A binder to this site on the head-tail adaptor protein from Phyllobacteriaceae faces two kinds of chemistry. The strands present aromatic and other nonpolar side chains, while the neighboring loops are rich in arginine, which is costly to bury without polar partners. The binder here is an antibody Fv, and every structure and binding outcome described is computed, not measured.

Target sequence: MAREPVDPGRLRTQFALQQLSAAPDAHGGFTEVWTHVAFVWGVVEATGPSEPVRAGDAEPVIARTIVLRADPRVQPAMRLIAGTERFIVGTVHDPDMTGRFLECRVETEVPA

Starting Fv: VH: QITLKESGPTLVKPTQTLTLTCTFSGFSMSDKDALVSWIRQPPGKALEWLASINPLDIKAYNPSLKSRLTVTKDTSKNQVVLTMTNMDPVDTATYYCARVDDNTFDYWGQGTLVTVSS VL: DIQMTQSPSSLSTSVGDRVTITCRASQDITYYLAWYQQKPGKAPKLLIYDADSLESGVASRFSGSGSGTDFTFTISSLQPEDVATYFCQQTLISPATFGQGTKLEIK

Predicted structure:
């Protein structure tokens, strides 16, 4: 499917880009923590809500597309934080082949 | 009409800790897209980014200075505070706070010159 | 870190002249470059973002161009109030890094 070029205007939503890393705990072991990598700007595009049917007590996830200004540090499995919303990055690609933007397929992180 | 203003001491002795306060208006740290940074400019030299803080207390520091820097905020007062430890004469500079939008600094305070001298 | 190099370091020219300042990035930054004006004793003022986009309220005589590693800032017709130091900033990645500046004077 052909993508139209992203509008060169400003992308207004701030995201905090985070990566999962190991940190020492108080008992000589490790726990996983999200470590800040960068602030990045973009916009959340709706791809249409999709709630997968899950057996048992699985919580639904919502797939979203986030368009970001290009940043070489953005990788799958990272987290994007915008206000109260948290998104896990699934795939990352250049939507218009100009090197200006990244299109990220993301899913909402299930709250604790 | 977004404004920012730096306040704090203008003279600091070597080894002392510098504390600067940025007071701003026209935007708030309750806005999820807000980001405030500290930047300094030694006399006759290039600007150097120091630290940034957002409404969620997510902070970023210049790696070359990270061990000496702390940035905090007080949302209700529209303030961001920079602390820099172990000051040295090479840290003499004009210190600015600025709002960040899309990785640019679109509004700046007037700056405060901090001289580090015995 | 991405290093930013400006040329020339200073420039003296006449009112009405076209002014051109260049900025080179140490690596490809696509179009993620901003230009600032700093008058003596004053804070920097953002003029241009994304290499060629004029900030709101900035006079149309200011313009920018370029992509990749080589960028140009232009004043189409120099005015007396344009005496300042101009500098670029890469806006691609942290830490934010700045050119050393170009001091512009009128003959």
């Amino acid at each position: 499917m052909a993508r139209e070029p992203v509008d060169p205007g400003r992308l207004r939503t701030q995201f905090a880009l985070q990566q999962l890393s190991a940190a020492p705990d108080a008992h000589g072991g490790f726990t996983e923590v999200w470590t800040h990598v960068a602030f990045v700007w973009g916009v959340v595009e709706a791809t249409g809500p999709s709630e997968p049917v899950r057996a048992g007590d699985a919580e639904p996830v919502i797939a979203r597309t986030i368009v970001l200004r290009a940043d070489p540090r953005v990788q799958p499995a990272m987290r994007l934080i915008a206000g109260t919303e948290r998104f896990i990055v699934g795939t990352v690609h250049d939507p218009d082949m100009t090197g200006r933007f990244l299109e990220c397929r993301v899913e909402t992180e299930v709250p604790a | 009409q977004i404004t920012l203003k730096e306040s704090g001491p203008t003279l600091v002795k070597p080894t002392q800790t510098l504390t600067l306060t940025c007071t701003f208006s026209g935007f708030s740290m309750s806005d999820k897209d807000a980001l405030v940074s500290w930047i300094r400019q030694p006399p006759g030299k290039a600007l150097e980014w120091l630290a940034s803080i957002n409404p969620l207390d997510i902070k970023a520091y210049n790696p070359s200075l990270k061990s000496r820097l702390t940035v905090t905020k007080d949302t209700s007062k529209n303030q961001v505070v920079l602390t820099m430890t172990n000051m040295d004469p090479v840290d003499t500079a004009t210190y600015y706070c600025a709002r960040v939008d899309d990785n640019t600094f679109d509004y700046w305070g007037q700056g405060t010159l901090v001289t580090v001298s015995s | 870190d991405i290093q930013m190099t400006q040329s020339p370091s200073s420039l003296s020219t006449s009112v009405g002249d076209r002014v051109t300042i260049t900025c080179r990035a140490s690596q490809d930054i696509t179009y993620y470059l901003a230009w600032y004006q700093q008058k003596p004793g004053k804070a920097p003022k953002l003029l241009i973002y994304d290499a060629d986009s004029l900030e709101s309220g900035v006079a149309s005589r200011f313009s920018g161009s370029g992509s990749g590693t080589d960028f140009t800032f232009t004043i189409s017709s120099l005015q007396p109030e344009d005496v300042a130091t101009y500098f670029c900033q890469q806006t691609l990645i942290s830490p934010a890094t700045f050119g050393q500046g170009t001091k512009l004077e009128i003959k």

Numbering runs sequentially along each chain. Binder residues carry the prefix VH or VL, and unprefixed residues belong to the target. At the start, VH L35, VH N54, VH I58 and VH A60 gather around F39, while VH L35 and VH N103 rest on W41. VH D33 hydrogen-bonds to Q14 through its backbone, and VH D102 forms a salt bridge with R69. This Fv is the current lead until a design outranks it.

## Design 1

With VH I58L + VH D102E, the binder likely ranks far below the current lead. In the lead, VH I58 lies against A16, H36 and F39, and VH D102 pairs with R69. The variant cannot be placed reliably on the target, so its contacts are unknown. Both mutations look conservative, but moving a branch point or lengthening an acid could each spoil a close fit.

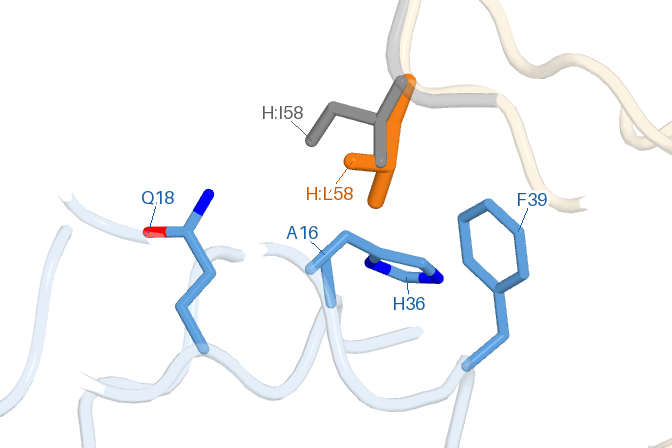
VH I58L, overlaid on the lead's pose, with the old side chain in gray, the new one in orange and target residues A16, Q18, H36 and F39 in blue. Dashes in these pictures mark polar contacts in a single prediction; the discussion ignores those that don't recur across predictions.

## Design 2

Probably, VH L56N + VL T30M leaves the Fv binding more tightly. VH L56 only grazes I81 and G83, whereas the asparagine hydrogen-bonds to the G83 backbone. VL T30 has no steady contact, and the methionine just reaches A70, G99 and R100. An amide meeting exposed backbone is the more plausible source of the gain, though neither mutation is tested alone. This design becomes the current lead.

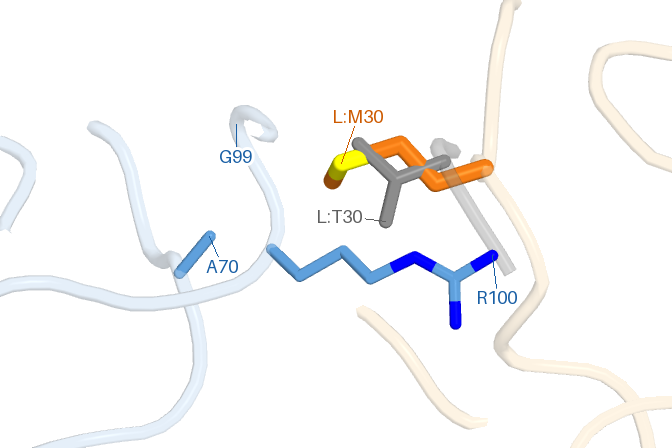
VL T30M beside target residues A70, G99 and R100.

## Design 3

VH S52W + VL Y31V is expected to weaken binding greatly. In the lead, VH S52 brushes F39 and VL Y31 leans on R100; the variant has no dependable bound structure. Tryptophan may be too large for the space beside F39, or valine may be a poor partner for the arginine. The lead is unchanged.

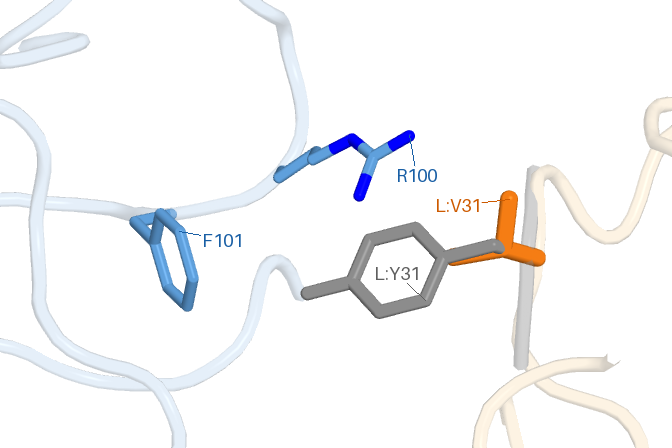
VL Y31V, overlaid on the lead's pose, near target residues R100 and F101.

## Design 4

With VH D33R + VH V100P, the binder likely ranks below the current lead. VH D33 makes two hydrogen bonds with Q14, whereas the arginine lies against R12 and T13, bringing two positive charges together. Proline at VH 100 touches W41 as valine does. The lost bonds and added repulsion probably outweigh new contacts elsewhere, including a hydrogen bond from VH N103 to W41, although proline may also constrain its loop. Neither mutation is kept.

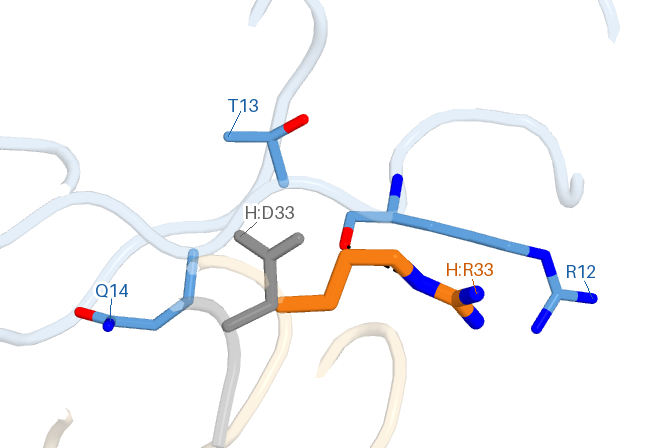
VH D33R with target residues R12, T13 and Q14.

## Design 5

VL Y32R + VL L92M probably leaves the Fv binding more tightly. At VL 32, both side chains rest against R69, but a hydrogen bond moves from the backbone of R100 to that of A70. VL L92 only skims A70 and D71, while the methionine settles on P72 and hydrogen-bonds to R73 through its backbone. VL Y31 also gains a hydrogen bond to R69. Placing arginine beside arginine carries an electrostatic cost, which the added contacts appear to repay. Both mutations enter the lead.

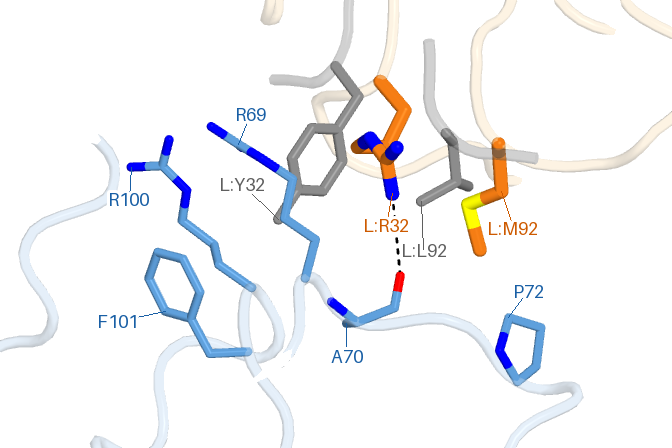
VL Y32R + VL L92M among target residues R69, A70, P72 and R100.

## Design 6

VH I58V + VL Y31D is expected to weaken binding sharply. In the lead, VH I58 covers A16, H36 and F39, while VL Y31 lies along R100 and hydrogen-bonds to its backbone and to R69. No trustworthy pose emerges for the variant. Valine removes a carbon from a nonpolar contact and aspartate removes a ring, and this pair alone cannot show which matters. Both are set aside.

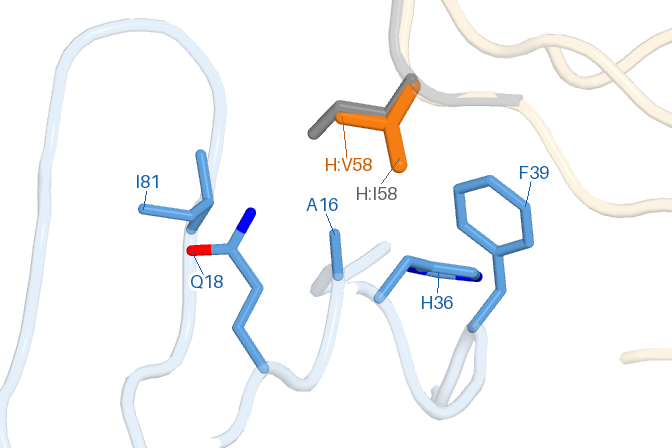
VH I58V, overlaid on the lead's pose, facing target residues A16, H36 and F39.

## Design 7

With VL M30T + VL Y31D, the binder likely ranks above the current lead. VL 30 returns to threonine, trading contact with A70 for contact with R100. The aspartate replaces the tyrosine's interactions with a salt bridge to R100, a natural match for this basic loop. VH A60 now meets F39, VL I93 meets P72 and VL S94 gains a hydrogen bond to R73, although VL R32 loses its bond to A70 and VL M92 leaves P72.

This design becomes the lead. Since VL Y31D is accommodated here, VH I58V is the likelier cause of the loss in design 6.

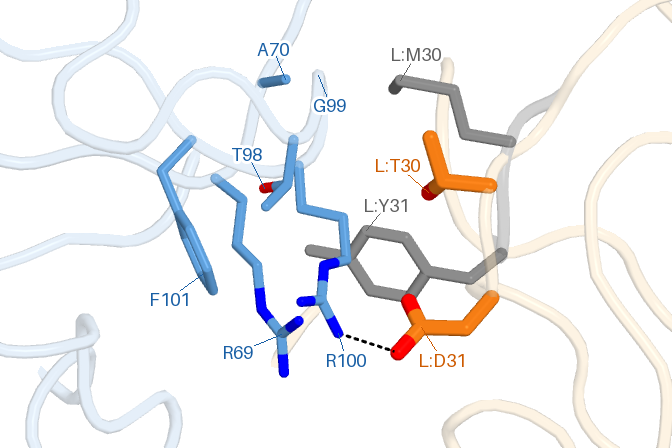
VL M30T + VL Y31D near target residues R69, A70, G99 and R100.

## Design 8

Probably, VH D102E + VL I93F leaves the Fv binding far less tightly. The glutamate keeps the salt bridge to R69 and adds packing against W41 and R69. The phenylalanine lies on R73, whereas isoleucine lies on P72. Farther away, VH D33 loses both hydrogen bonds to Q14, and VH K32 leaves G83. One or both larger side chains may ease CDR-H1 away from the target, so the local gains mislead. The lead stands.

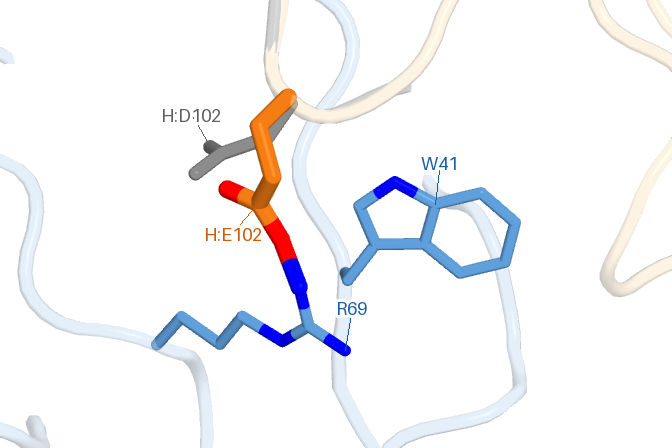
VH D102E with target residues W41 and R69, the lead overlaid on the variant's pose.

## Design 9

VL R32K + VL I93G is expected to weaken binding severely. In the lead, VL R32 rests on R69 and VL I93 on P72, but the variant's placement is too uncertain to read. Lysine keeps the positive charge without the flat guanidinium group that can stack on another arginine. Glycine removes a side chain and loosens the backbone. Either could be responsible, and neither is kept.

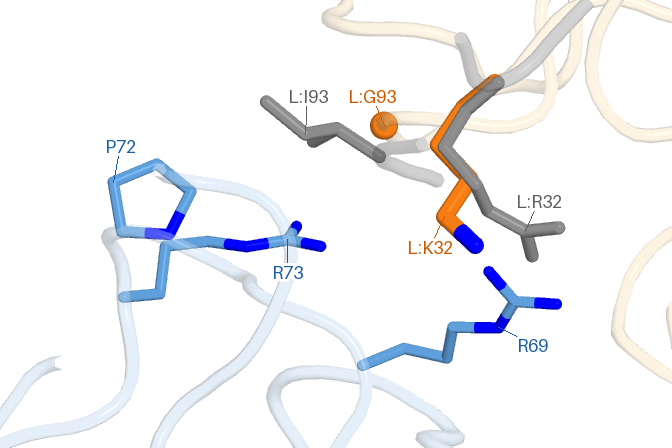
VL R32K + VL I93G, overlaid on the lead's pose, near target residues R69, P72 and R73.

## Design 10

With VL R32F + VL M92K, the binder likely ranks below the current lead. Phenylalanine removes the like charge beside R69 and contacts A70 and R100 as well. Lysine, like the methionine, only brushes A70 and D71. Meanwhile VH D102 picks up R10 and L11, and VH D33 loses a hydrogen bond to Q14. The local contacts do not explain the decline, though the change at Q14 may contribute. The lead is retained.

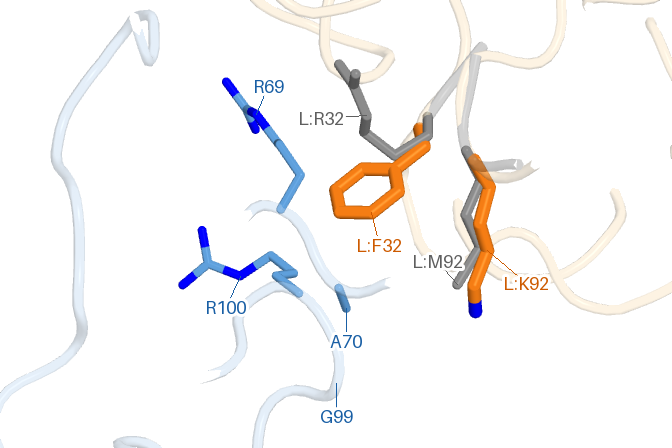
VL R32F + VL M92K with target residues R69, A70, G99 and R100.

## Design 11

VH D101R + VL I93T probably leaves the Fv binding about as tightly. VH 101 hardly reaches W41 with either side chain, which may be why reversing its charge is tolerated. At VL 93, threonine exchanges packing on P72 for hydrogen bonds to D71 and R73, plausibly an even trade. With no clear gain, the lead stays as it is.

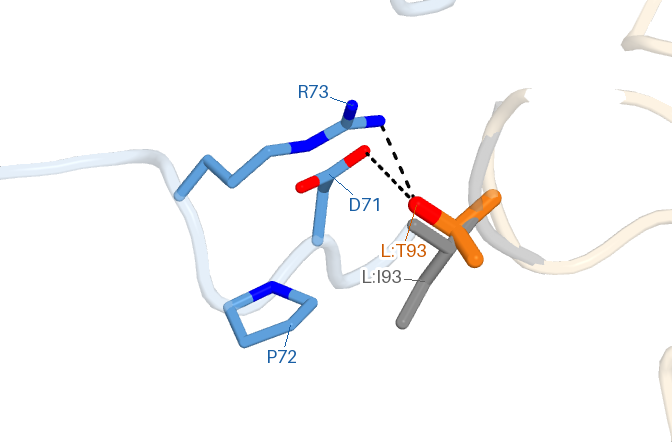
VL I93T beside target residues D71, P72 and R73.

## Design 12

VH K32E + VH N103F is expected to weaken binding. Each new residue keeps its predecessor's partner, G83 for VH 32 and W41 for VH 103. The visible loss lies elsewhere, in a hydrogen bond from VL S94 to R73. These contacts do not reveal whether the reversed charge or the added bulk is responsible, and both mutations are dropped.

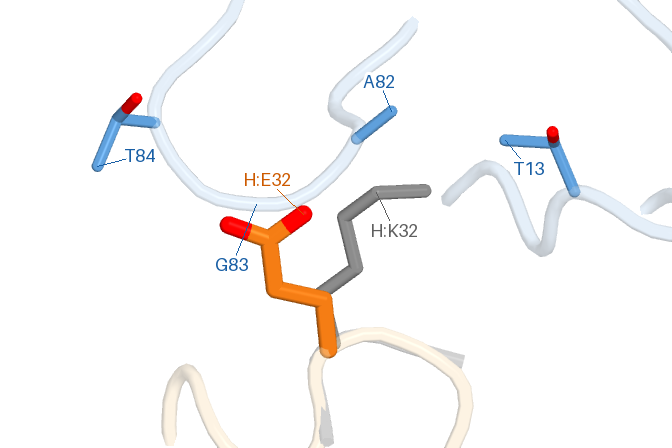
VH K32E near target residues T13, A82, G83 and T84.

## Design 13

With VL R32K + VL M92L, the binder likely ranks far below the current lead. No reliable complex is available to compare with the lead, where VL R32 lies against R69 and VL M92 skims A70, D71 and G99. Leucine at VL 92 is compatible with a defined pose in the starting Fv, whereas both designs with VL K32 lack one. Suspicion therefore falls on lysine, which may keep the repulsion from R69 while losing arginine's packing. The lead holds.

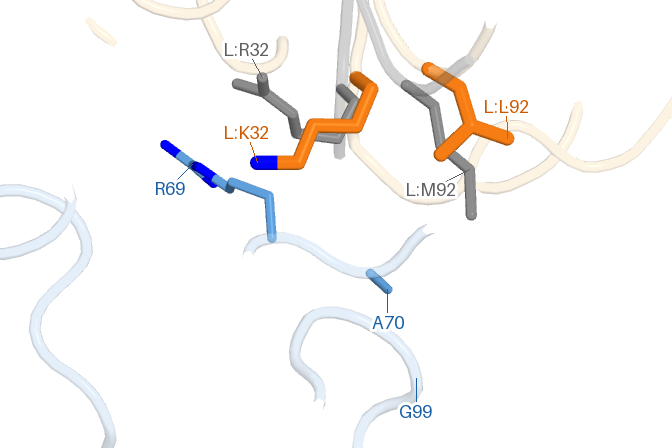
VL R32K + VL M92L, overlaid on the lead's pose, with target residues R69, A70 and G99.

## Design 14

Probably, VH A60W + VL S94M leaves the Fv binding much less tightly. In the lead, VH A60 sits against F39, and VL S94 hydrogen-bonds to R73 through both backbone and side chain. The variant finds no convincing pose. Tryptophan may crowd a site that a methyl group already reaches, and methionine lacks the serine hydroxyl. Neither is carried forward.

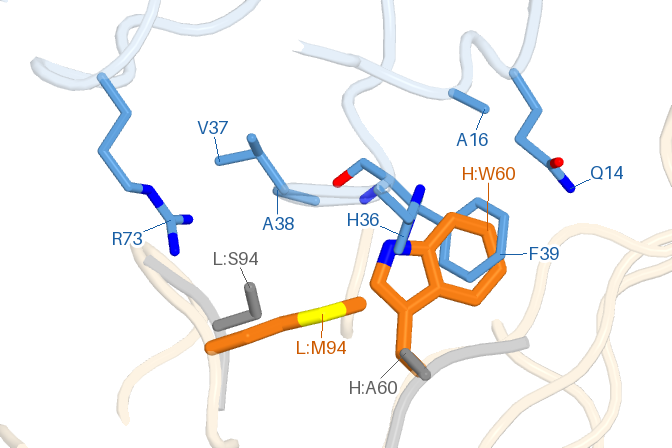
VH A60W + VL S94M, overlaid on the lead's pose, near target residues H36, F39 and R73.

## Design 15

VH K59I + VL S94K is expected to weaken binding greatly. VH K59 makes only glancing contact with H36, while VL S94 holds R73. The new contacts are again uncertain, but replacing a hydroxyl with a positive charge beside an arginine seems the likelier problem. Both designs that replace this serine fare badly, though neither isolates it. The lead is unchanged.

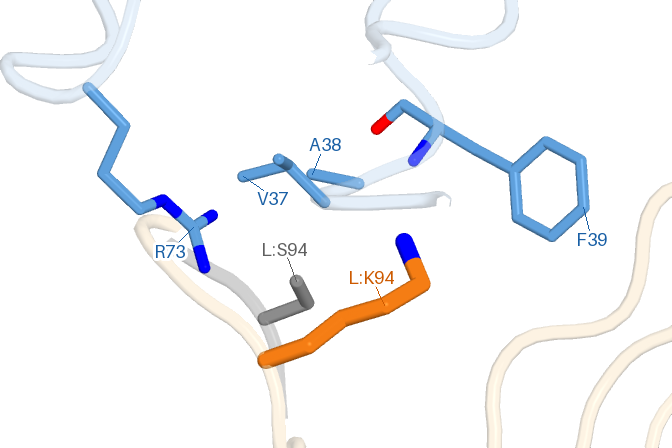
VL S94K, overlaid on the lead's pose, with target residues V37, A38, F39 and R73.

## Design 16

With VH K32L + VL M92Y, the binder likely ranks far below the current lead. The tyrosine engages R73 through packing and a backbone hydrogen bond, where methionine makes only light contacts. The leucine, however, gives up G83 and merely grazes R12 and W41. The pose shifts, breaking backbone hydrogen bonds from VH D33 and VH A34 to Q14 and the bond from VH N56 to G83. Those losses probably outweigh the new packing, and neither mutation is kept.

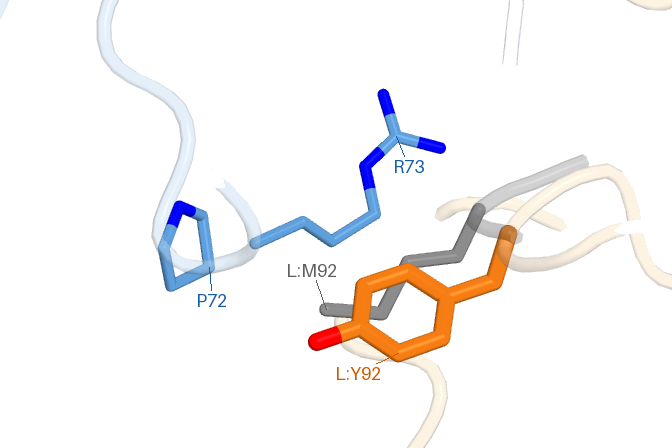
VL M92Y beside target residues P72 and R73, the lead overlaid on the variant's pose.

## What the target asks of a binder

Design 7 is the best of the series. It differs from the start by VH L56N + VL Y31D + VL Y32R + VL L92M, is predicted to bind far better, and has a confidently modelled interface.

Final Fv: VH: QITLKESGPTLVKPTQTLTLTCTFSGFSMSDKDALVSWIRQPPGKALEWLASINPNDIKAYNPSLKSRLTVTKDTSKNQVVLTMTNMDPVDTATYYCARVDDNTFDYWGQGTLVTVSS VL: DIQMTQSPSSLSTSVGDRVTITCRASQDITDRLAWYQQKPGKAPKLLIYDADSLESGVASRFSGSGSGTDFTFTISSLQPEDVATYFCQQTMISPATFGQGTKLEIK

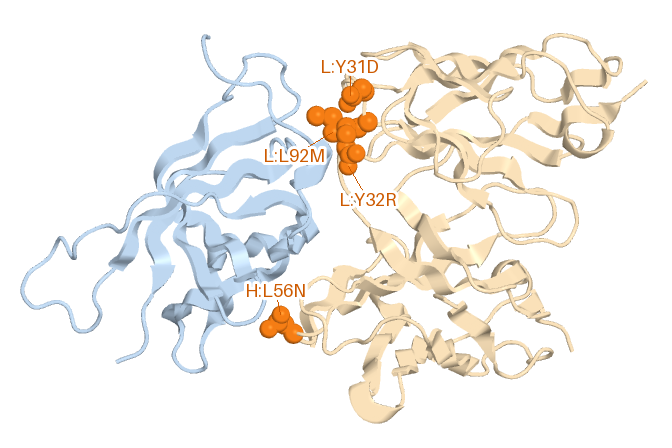
The final complex, with the target in pale blue, the binder in pale orange and the side chains that differ from the start as orange spheres.

On the strands, the predictions favor closely fitted side chains of modest size. VH I58 spans A16, H36 and F39, VH L35 and VH A60 add cover on F39, and VH V100 and VH N103 meet W41. Hydrogen bonds border this patch, from VH D33, VH A34 and VH N54 to Q14 and from VH N56 to the G83 backbone, where VH K32 also packs.

On the loops, they favor acids and small polar groups opposite the arginines: VH D102 and VL D50 for R69, VL D31 for R100, and VL S94 for R73. VL 32 is the exception, since designs with arginine there outrank those with tyrosine, phenylalanine or lysine. VL 93 appears to accept either isoleucine or threonine.

Because the mutations come in pairs, the cautions are inferences. The predictions argue against reshaping VH I58, placing tryptophan beside F39, putting lysine next to R69 or R73, and adding local contacts at the expense of the hydrogen bonds to Q14.